The target was a DUF952 domain-containing protein from Cytophagales.

Target sequence: MIYHIVVQSEWSLQANHDLYFPADFNSVGFIHCCTYSQLKGVLQRYFQDRSDLLLLSIDEHMLDAELKYEPGLNGELFPHLYGPINSKSIVKVELIR

Starting minibinder sequence: SSPEERKEFIRELTRIYRILSRLAETNPAARELLEDFLRNGSNKARIEAYKRALERIEAEMRQ

Predicted structure:
């Protein structure tokens, strides 16, 4: 199980589609995901002052796009998704703030 | 419908999305095309139209 944090308004624009493309795809062309143990750190580092966040729980075995565990800034391995999130892989959507 | 065909389709959609997202930061035509892509881009029949539109925007930016 891997996780992706998304702003509620961004999710609402695409929630009825087969594929979700994050609006802020960075220049390297992958989606930042995290493991459960990494979730708190990601929220504290990147989402400190946000209150409209959804958590997507993703079954990595059902992903259409290629998933790679790669080092982040400090060498810790993070799941990087090289393509959109297909809706069949999303097992849960929950408000977390 | 094969796993390899779907992977290639996803890879091509991803390439289009990356280019559009980058151009949309400064180009209004690219921004409009990106919004259409997010609504409709998972449709295989539309992928060639997006590729052509993207090529035209890129060509216009070189002039």
């Amino acid at each position: 199980m891997i996780y992706h944090i998304v702003v509620q308004s961004e999710w609402s624009l695409q929630a009825n589609h087969d594929l979700y493309f994050p609006a802020d795809f960075n220049s390297v062309g992958f989606i930042h995901c995290c493991t459960y143990s990494q979730l708190k750190g990601v929220l504290q580092r990147y989402f400190q002052d946000r209150s409209d966040l959804l958590l997507l729980s993703i079954d990595e075995h059902m992903l259409d796009a290629e998933l790679k565990y790669e080092p982040g800034l400090n060498g810790e391995l993070f799941p990087h998704l090289y393509g959109p999130i297909n809706s069949k892989s999303i097992v849960k959507v929950e408000l977390i703030r | 419908s094969s796993p390899e065909e779907r992977k290639e389709f996803i890879r091509e959609l991803t390439r289009i999305y990356r280019i559009l997202s980058r151009l949309a930061e400064t180009n209004p035509a690219a921004r409009e095309l990106l919004e259409d892509f997010l609504r409709n881009g998972s449709n295989k029949a539309r992928i060639e139209a997006y590729k052509r539109a993207l090529e035209r925007i890129e060509a216009e930016m070189r002039q």

All structures were computed models of the binder with its target, and all binding outcomes were predictions drawn from them rather than measurements.

## Variant 1: E25Q

E25Q was expected to leave binding essentially as it was. Neither glutamate nor glutamine at this position in the binder's first helix made a steady contact with the target, which probably explains why removing the charge mattered so little. The starting design remained the incumbent.

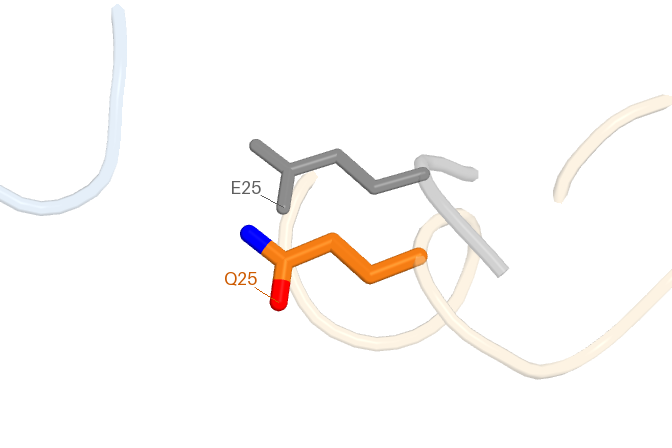
The E25Q site, with the old side chain in gray and the new one in orange; target residues, blue in other close-ups, are too distant to be drawn. Throughout, dashed lines are the polar contacts of just the one model drawn; the text goes by what most predictions agree on, which may be fewer bonds.

## Variant 2: F9W and D36S

F9W and D36S together gave a binder predicted to be better than the incumbent. In helix 1, Phe9 had made no steady contact, whereas the larger tryptophan grazed target Asp18 and Leu19. Position 36, in helix 2, lacked a steady contact before and after losing its negative charge. The reach of the indole ring may have helped, but neither substitution was tested alone. Both were carried forward.

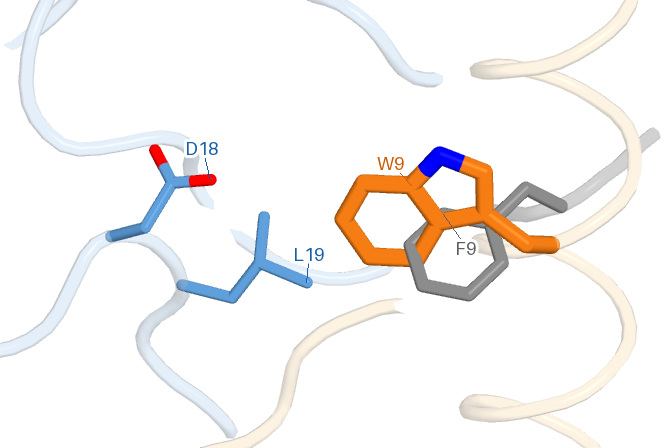
F9W with target Asp18 and Leu19.

## Variant 3: W9Y and T14Y

Under W9Y and T14Y, predicted binding to the target was worse. In the incumbent's first helix, Trp9 had brushed target Asp18 and Leu19, and Thr14 had rested against target Phe25. The variant could not be placed reliably on the target, so its contacts were unknown. A tyrosine may have been too bulky for the space that threonine occupied, although the loss of tryptophan could also have contributed. Neither substitution was kept.

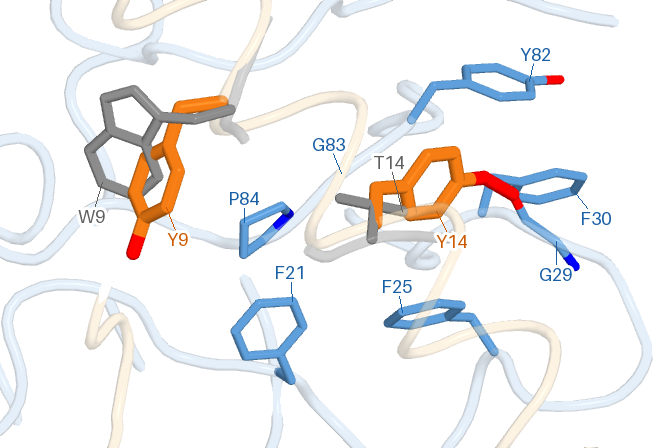
T14Y and W9Y with target Phe21, Phe25, Gly29, Phe30, Tyr82, Gly83 and Pro84.

## Variant 4: T14V

T14V was expected to improve binding greatly. Valine has nearly the shape of threonine, with a methyl group in place of the hydroxyl, and both residues lay against target Phe25. The likely advantage was a wholly nonpolar surface facing the aromatic ring, with no hydroxyl to strip of water.

The binder also shifted on the target. Its Ile10 moved from target Leu19 and Pro84 to Ala65, its Leu13 settled against target Leu19, and its Trp9 met target Asp64. The salt bridge between binder Arg6 and target Asp18 was lost. Some of the gain may therefore have come from the new seating of helix 1. This variant became the incumbent.

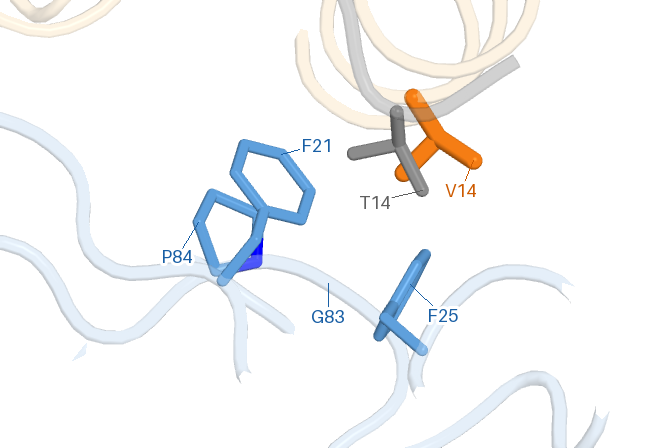
T14V with target Phe21, Phe25, Gly83 and Pro84.

## Variant 5: S21N and L38K

With S21N and L38K, the design was predicted to be a far poorer binder than the incumbent. Ser21, in helix 1, had formed a hydrogen bond with target Asn26, which the longer asparagine only grazed. Binder Tyr17 also lost contact with Asn26, although binder Arg18 gained a backbone hydrogen bond to it.

In helix 2, Lys38 preserved the leucine's packing against target His17 and Phe21 and its backbone hydrogen bonds with target Asp18 and Leu19. Either the lost serine bond or the cost of partly burying a charge could explain the result. The pair was discarded.

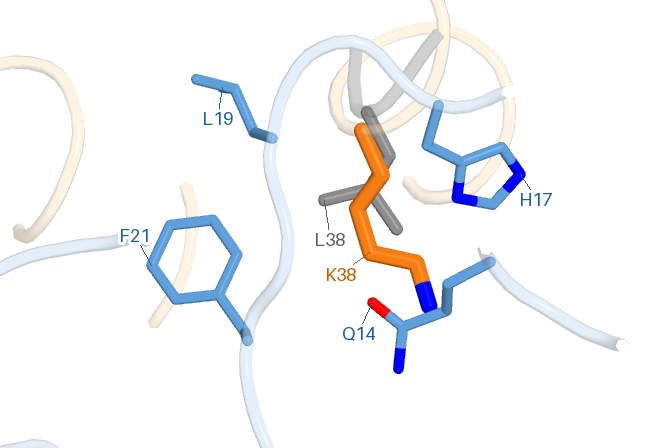
L38K with target Gln14, His17, Leu19 and Phe21.

## Variant 6: G41R

Under G41R, modeled binding was far worse. Gly41, in the loop after the binder's second helix, had made only slight contact with target Asp18 and Leu19. Arginine lay against target His17, Leu19 and Phe21 and formed hydrogen bonds to target Gln14 and the Leu19 backbone. However, binder Arg39 and Ser42 both lost their hydrogen bonds with target Asp18. The new contacts apparently could not compensate for disturbing a loop that may have depended on glycine's conformational freedom. Gly41 was retained.

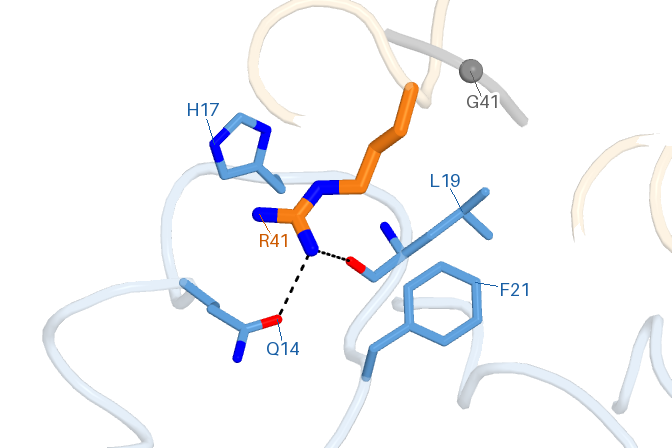
G41R with target Gln14, His17, Leu19 and Phe21.

## Variant 7: V14W and E35Y

V14W and E35Y were expected to weaken binding. Trp14 gave up the valine's contact with target Phe25, spread across target Phe21, Gly29, Ile31, Tyr82, Gly83 and Pro84, and donated a hydrogen bond to the Gly29 backbone. In helix 2, Glu35 had packed against and hydrogen-bonded to target His17, whereas Tyr35 lay against target Leu13.

The pose shifted, reversing the contact changes at binder Arg6, Trp9, Ile10 and Leu13 that had accompanied T14V. The bulky indole may have unseated helix 1, but its effect could not be separated from the loss of the glutamate. The incumbent stood.

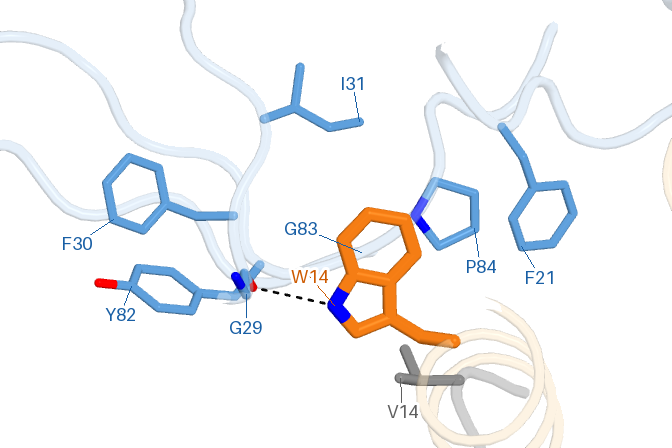
V14W with target Phe21, Gly29, Phe30, Ile31, Tyr82, Gly83 and Pro84.

## Variant 8: L38E and S42R

L38E and S42R yielded a binder predicted to be much poorer than the incumbent. Glu38 retained neither the leucine's packing against target His17 and Phe21 nor its backbone bonds with target Asp18 and Leu19. In the binder's loop, Arg42 reached target Phe21 but lacked the serine's hydrogen bond to Asp18. The binder shifted, and its Trp9 and Leu13 parted from target Asp64 and Leu19, respectively. A carboxylate probably suited the leucine's aromatic surroundings poorly, though either substitution could have dislodged this segment. Neither was adopted.

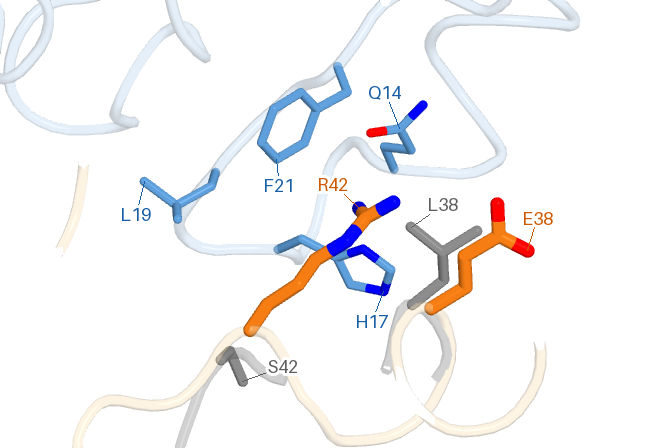
S42R and L38E with target Gln14, His17, Leu19 and Phe21, the old binder superimposed on the new pose.

## Variant 9: L38W and R39L

Under L38W and R39L, computed binding was much worse. Trp38 still lay against target His17 and Phe21, but the backbone bonds to target Asp18 and Leu19 disappeared. Leu39 kept neither the arginine's contact with His17 nor its backbone bond with Asp18. Binder Arg46 gained a salt bridge to Asp18, while binder Arg6, Leu13 and Glu35 lost contacts. The substitutions seemed to prevent the end of helix 2 from pairing with the target's main chain, showing how backbone bonds can depend on side-chain fit. The incumbent was unchanged.

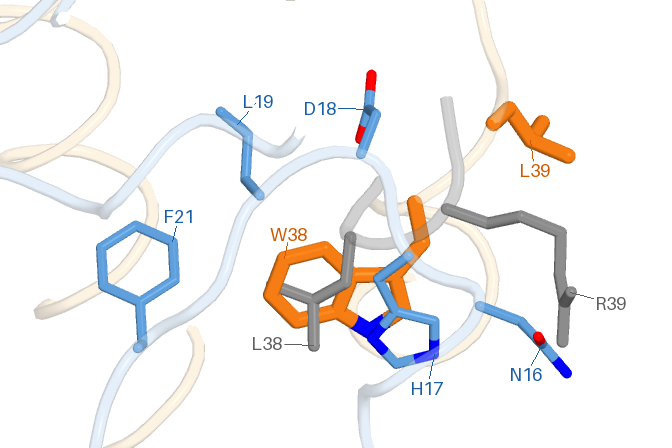
L38W and R39L with target Asn16, His17, Asp18, Leu19 and Phe21.

## Variant 10: W9N and V14Y

W9N and V14Y were expected to weaken binding sharply. The small, polar Asn9 lost the tryptophan's contact with target Asp64. Tyr14 stayed against target Phe25, reached target Gly83 and formed a hydrogen bond to the backbone of target Gly29. The pose moved, returning binder Ile10 from target Ala65 to Leu19 and Pro84. This was consistent with large rings at position 14 displacing the helix, although each had been tested alongside another substitution. Trp9 and Val14 were retained.

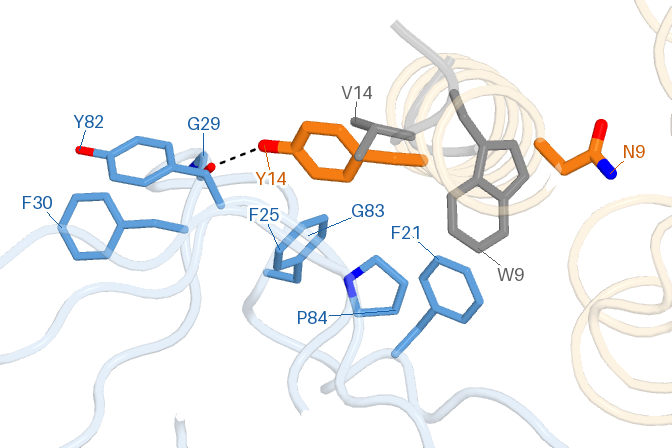
V14Y and W9N with target Phe21, Phe25, Gly29, Phe30, Tyr82, Gly83 and Pro84.

## Variant 11: N43D

With N43D, the design was predicted to be a far poorer binder than the incumbent. Neither residue at this loop position touched the target steadily, so direct contacts did not explain the result. The binder nevertheless shifted, and its Arg6, Trp9, Ile10 and Leu13 reversed the contact changes seen with T14V. The added negative charge may have altered the loop or been repelled by target Asp18, which contacted the neighboring binder Ser42. Asn43 was kept.

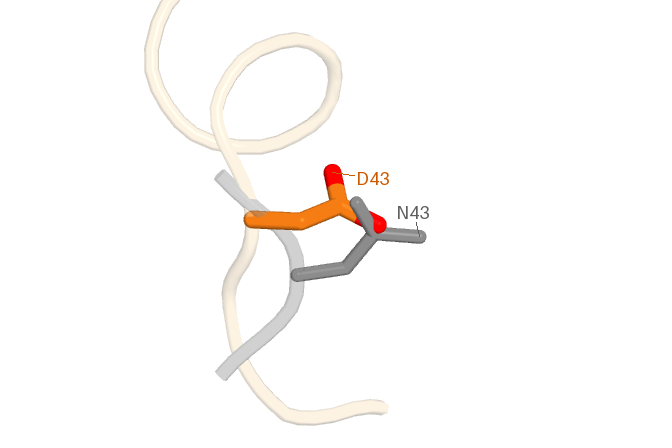
N43D with the old binder superimposed on the new pose and no target residue near enough to be drawn.

## Variant 12: Y17F

Under Y17F, predicted binding to the target was far worse. Both rings, projecting from helix 1, lay against target Phe21, Phe25 and Asn26, and they differed only by a hydroxyl. Yet the pose shifted as it had with N43D: binder Trp9, Ile10 and Leu13 left target Asp64, Ala65 and Leu19, respectively. The hydroxyl may have helped to position the helix. Tyr17 had hydrogen-bonded to the backbone of target Pro22 and Ala23 in the starting design, but those bonds were not evident in the incumbent, so the cause remained uncertain. The tyrosine stayed.

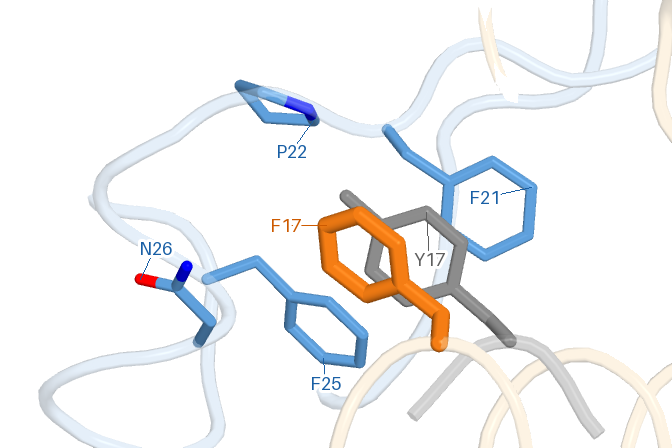
Y17F with target Phe21, Pro22, Phe25 and Asn26.

## Variant 13: S42G and K44P

S42G and K44P were expected to improve binding. Binder Ser42 had packed against and hydrogen-bonded to target Asp18, and glycine maintained a hydrogen bond to that residue through its backbone. Position 44, at the start of helix 3, made no steady contact as lysine or proline. Glycine readily adopts tight turns and proline often suits the first turn of a helix, so the pair may have favored the loop's bound shape. Their separate contributions were unknown, and both entered the incumbent.

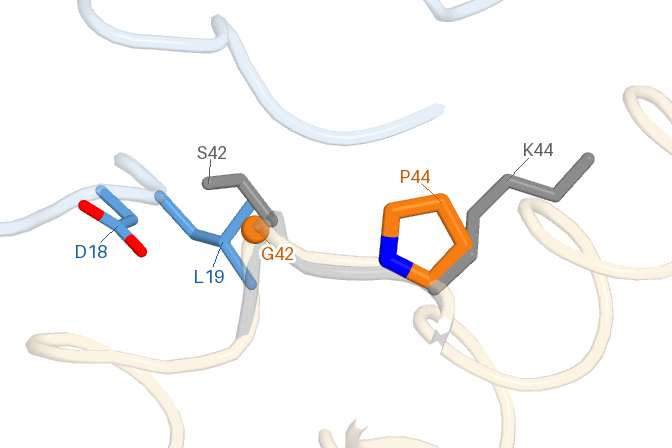
S42G and K44P with target Asp18 and Leu19.

## Variant 14: R6H and L13W

R6H and L13W produced a binder predicted to be much poorer than the incumbent. In helix 1, Arg6 had rested against target Asp64 and Leu13 against target Leu19. No dependable pose emerged for the variant. Tryptophan may have overfilled a snug contact between leucines, and the shorter, mostly neutral histidine may have been a poorer partner for aspartate, but neither idea could be checked. Both substitutions were dropped.

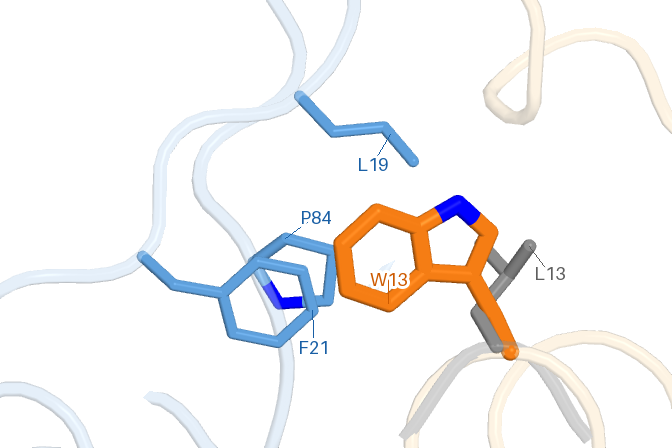
L13W with target Leu19, Phe21 and Pro84, the variant superimposed on the earlier design's pose.

## Variant 15: S21I

Under S21I, modeled binding was much worse. Isoleucine touched target Asn26 but had no hydroxyl to reproduce the serine's hydrogen bond, and binder Tyr17 lost its own contact with Asn26. The same losses had appeared in the variant containing S21N. Here the substitution stood alone, strengthening the inference that this site favored a small hydrogen-bonding side chain. Ser21 was retained.

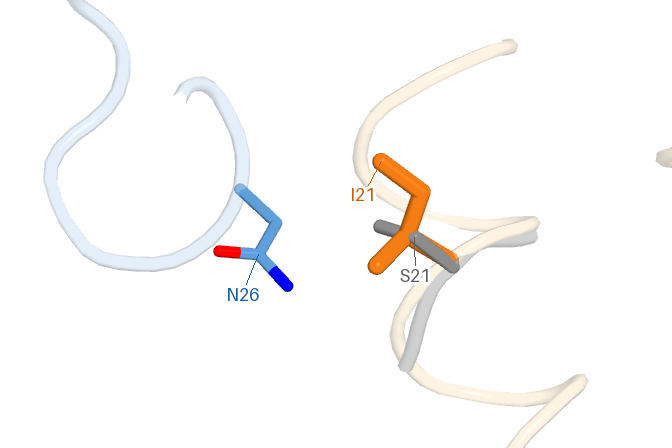
S21I with target Asn26, the old binder superimposed on the new pose.

## Variant 16: R18K and N40R

R18K and N40R were expected to weaken binding severely. Arg18, in helix 1, had lain against target Asn26 and hydrogen-bonded to its backbone, while Asn40, at the end of helix 2, had only skimmed target Asp18. The variant's placement was too uncertain to assign contacts. Lysine preserves the charge but lacks arginine's broad hydrogen-bonding group, and Arg40 might have crowded the adjoining loop. Either could have been responsible, and neither was kept.

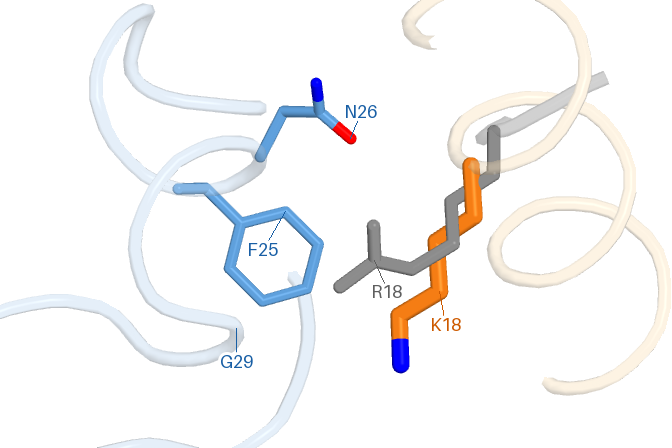
R18K with target Phe25, Asn26 and Gly29.

## Variant 17: R6A and Y17L

With R6A and Y17L, the design was predicted to bind far more poorly than the incumbent. The short Ala6 no longer reached target Asp64. Leu17 kept contact with target Phe21 but exchanged target Phe25 and Asn26 for Pro84. Binder Leu13 also met Pro84, and binder Phe37 parted from target Leu19. Together with Y17F, this suggested a preference for tyrosine at position 17, although removing Arg6 may have added to the loss. The incumbent was retained.

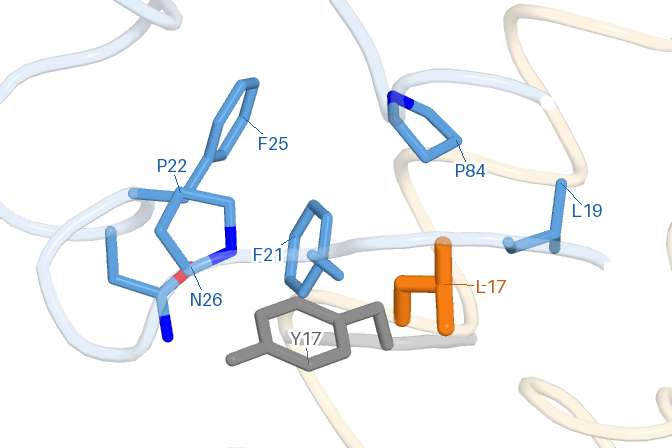
Y17L with target Leu19, Phe21, Pro22, Phe25, Asn26 and Pro84.

## Final design and target preferences

The best design was variant 13, which carried F9W, T14V, D36S, S42G and K44P. It was predicted to bind far better than the starting design, and its interface was modeled with confidence.

Final sequence: SSPEERKEWIRELVRIYRILSRLAETNPAARELLESFLRNGGNPARIEAYKRALERIEAEMRQ

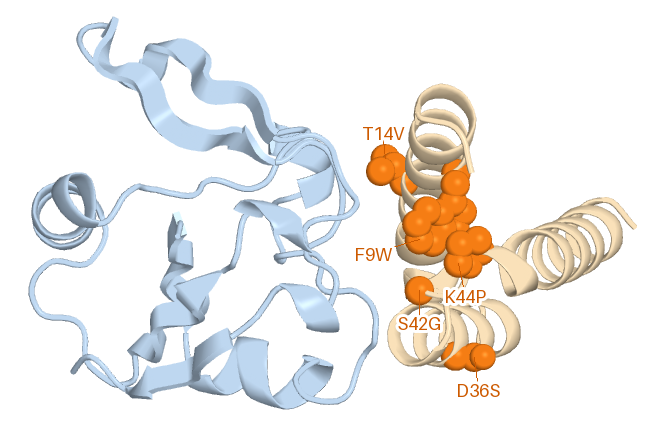
The whole final complex, with the target in pale blue, the binder in pale orange and side chains that differ from the start as orange spheres.

Along the binder's first helix, the predictions favored a compact nonpolar residue at position 14 against target Phe25, with valine giving the only gain traced to a single substitution. They also favored Tyr17, hydroxyl included, across target Phe21, Phe25 and Asn26, and a small polar Ser21 bonded to Asn26. In the preferred pose, binder Arg18 bonded to the Asn26 backbone, binder Arg6 and Trp9 lay against target Asp64, and the binder's aliphatic Ile10 and Leu13 covered target Ala65 and Leu19, although none of these positions was tested alone.

At the end of helix 2, the predictions favored Leu38 against target His17 and Phe21, with the backbone of binder Leu38 and Arg39 paired to the target's main chain around Asp18 and Leu19. The preferred turn that followed comprised Gly41, Gly42, an uncharged Asn43 and Pro44.

The predictions disfavored arginine at binder position 41, aspartate at 43, phenylalanine at 17 and larger residues at 21. On the weaker evidence of paired substitutions, they also disfavored large aromatics at 14 and charged or oversized residues at 38. Overall, they favored preserving the seating of helix 1 and the hydrogen bonds around target Asp18 over adding contacts with bigger side chains.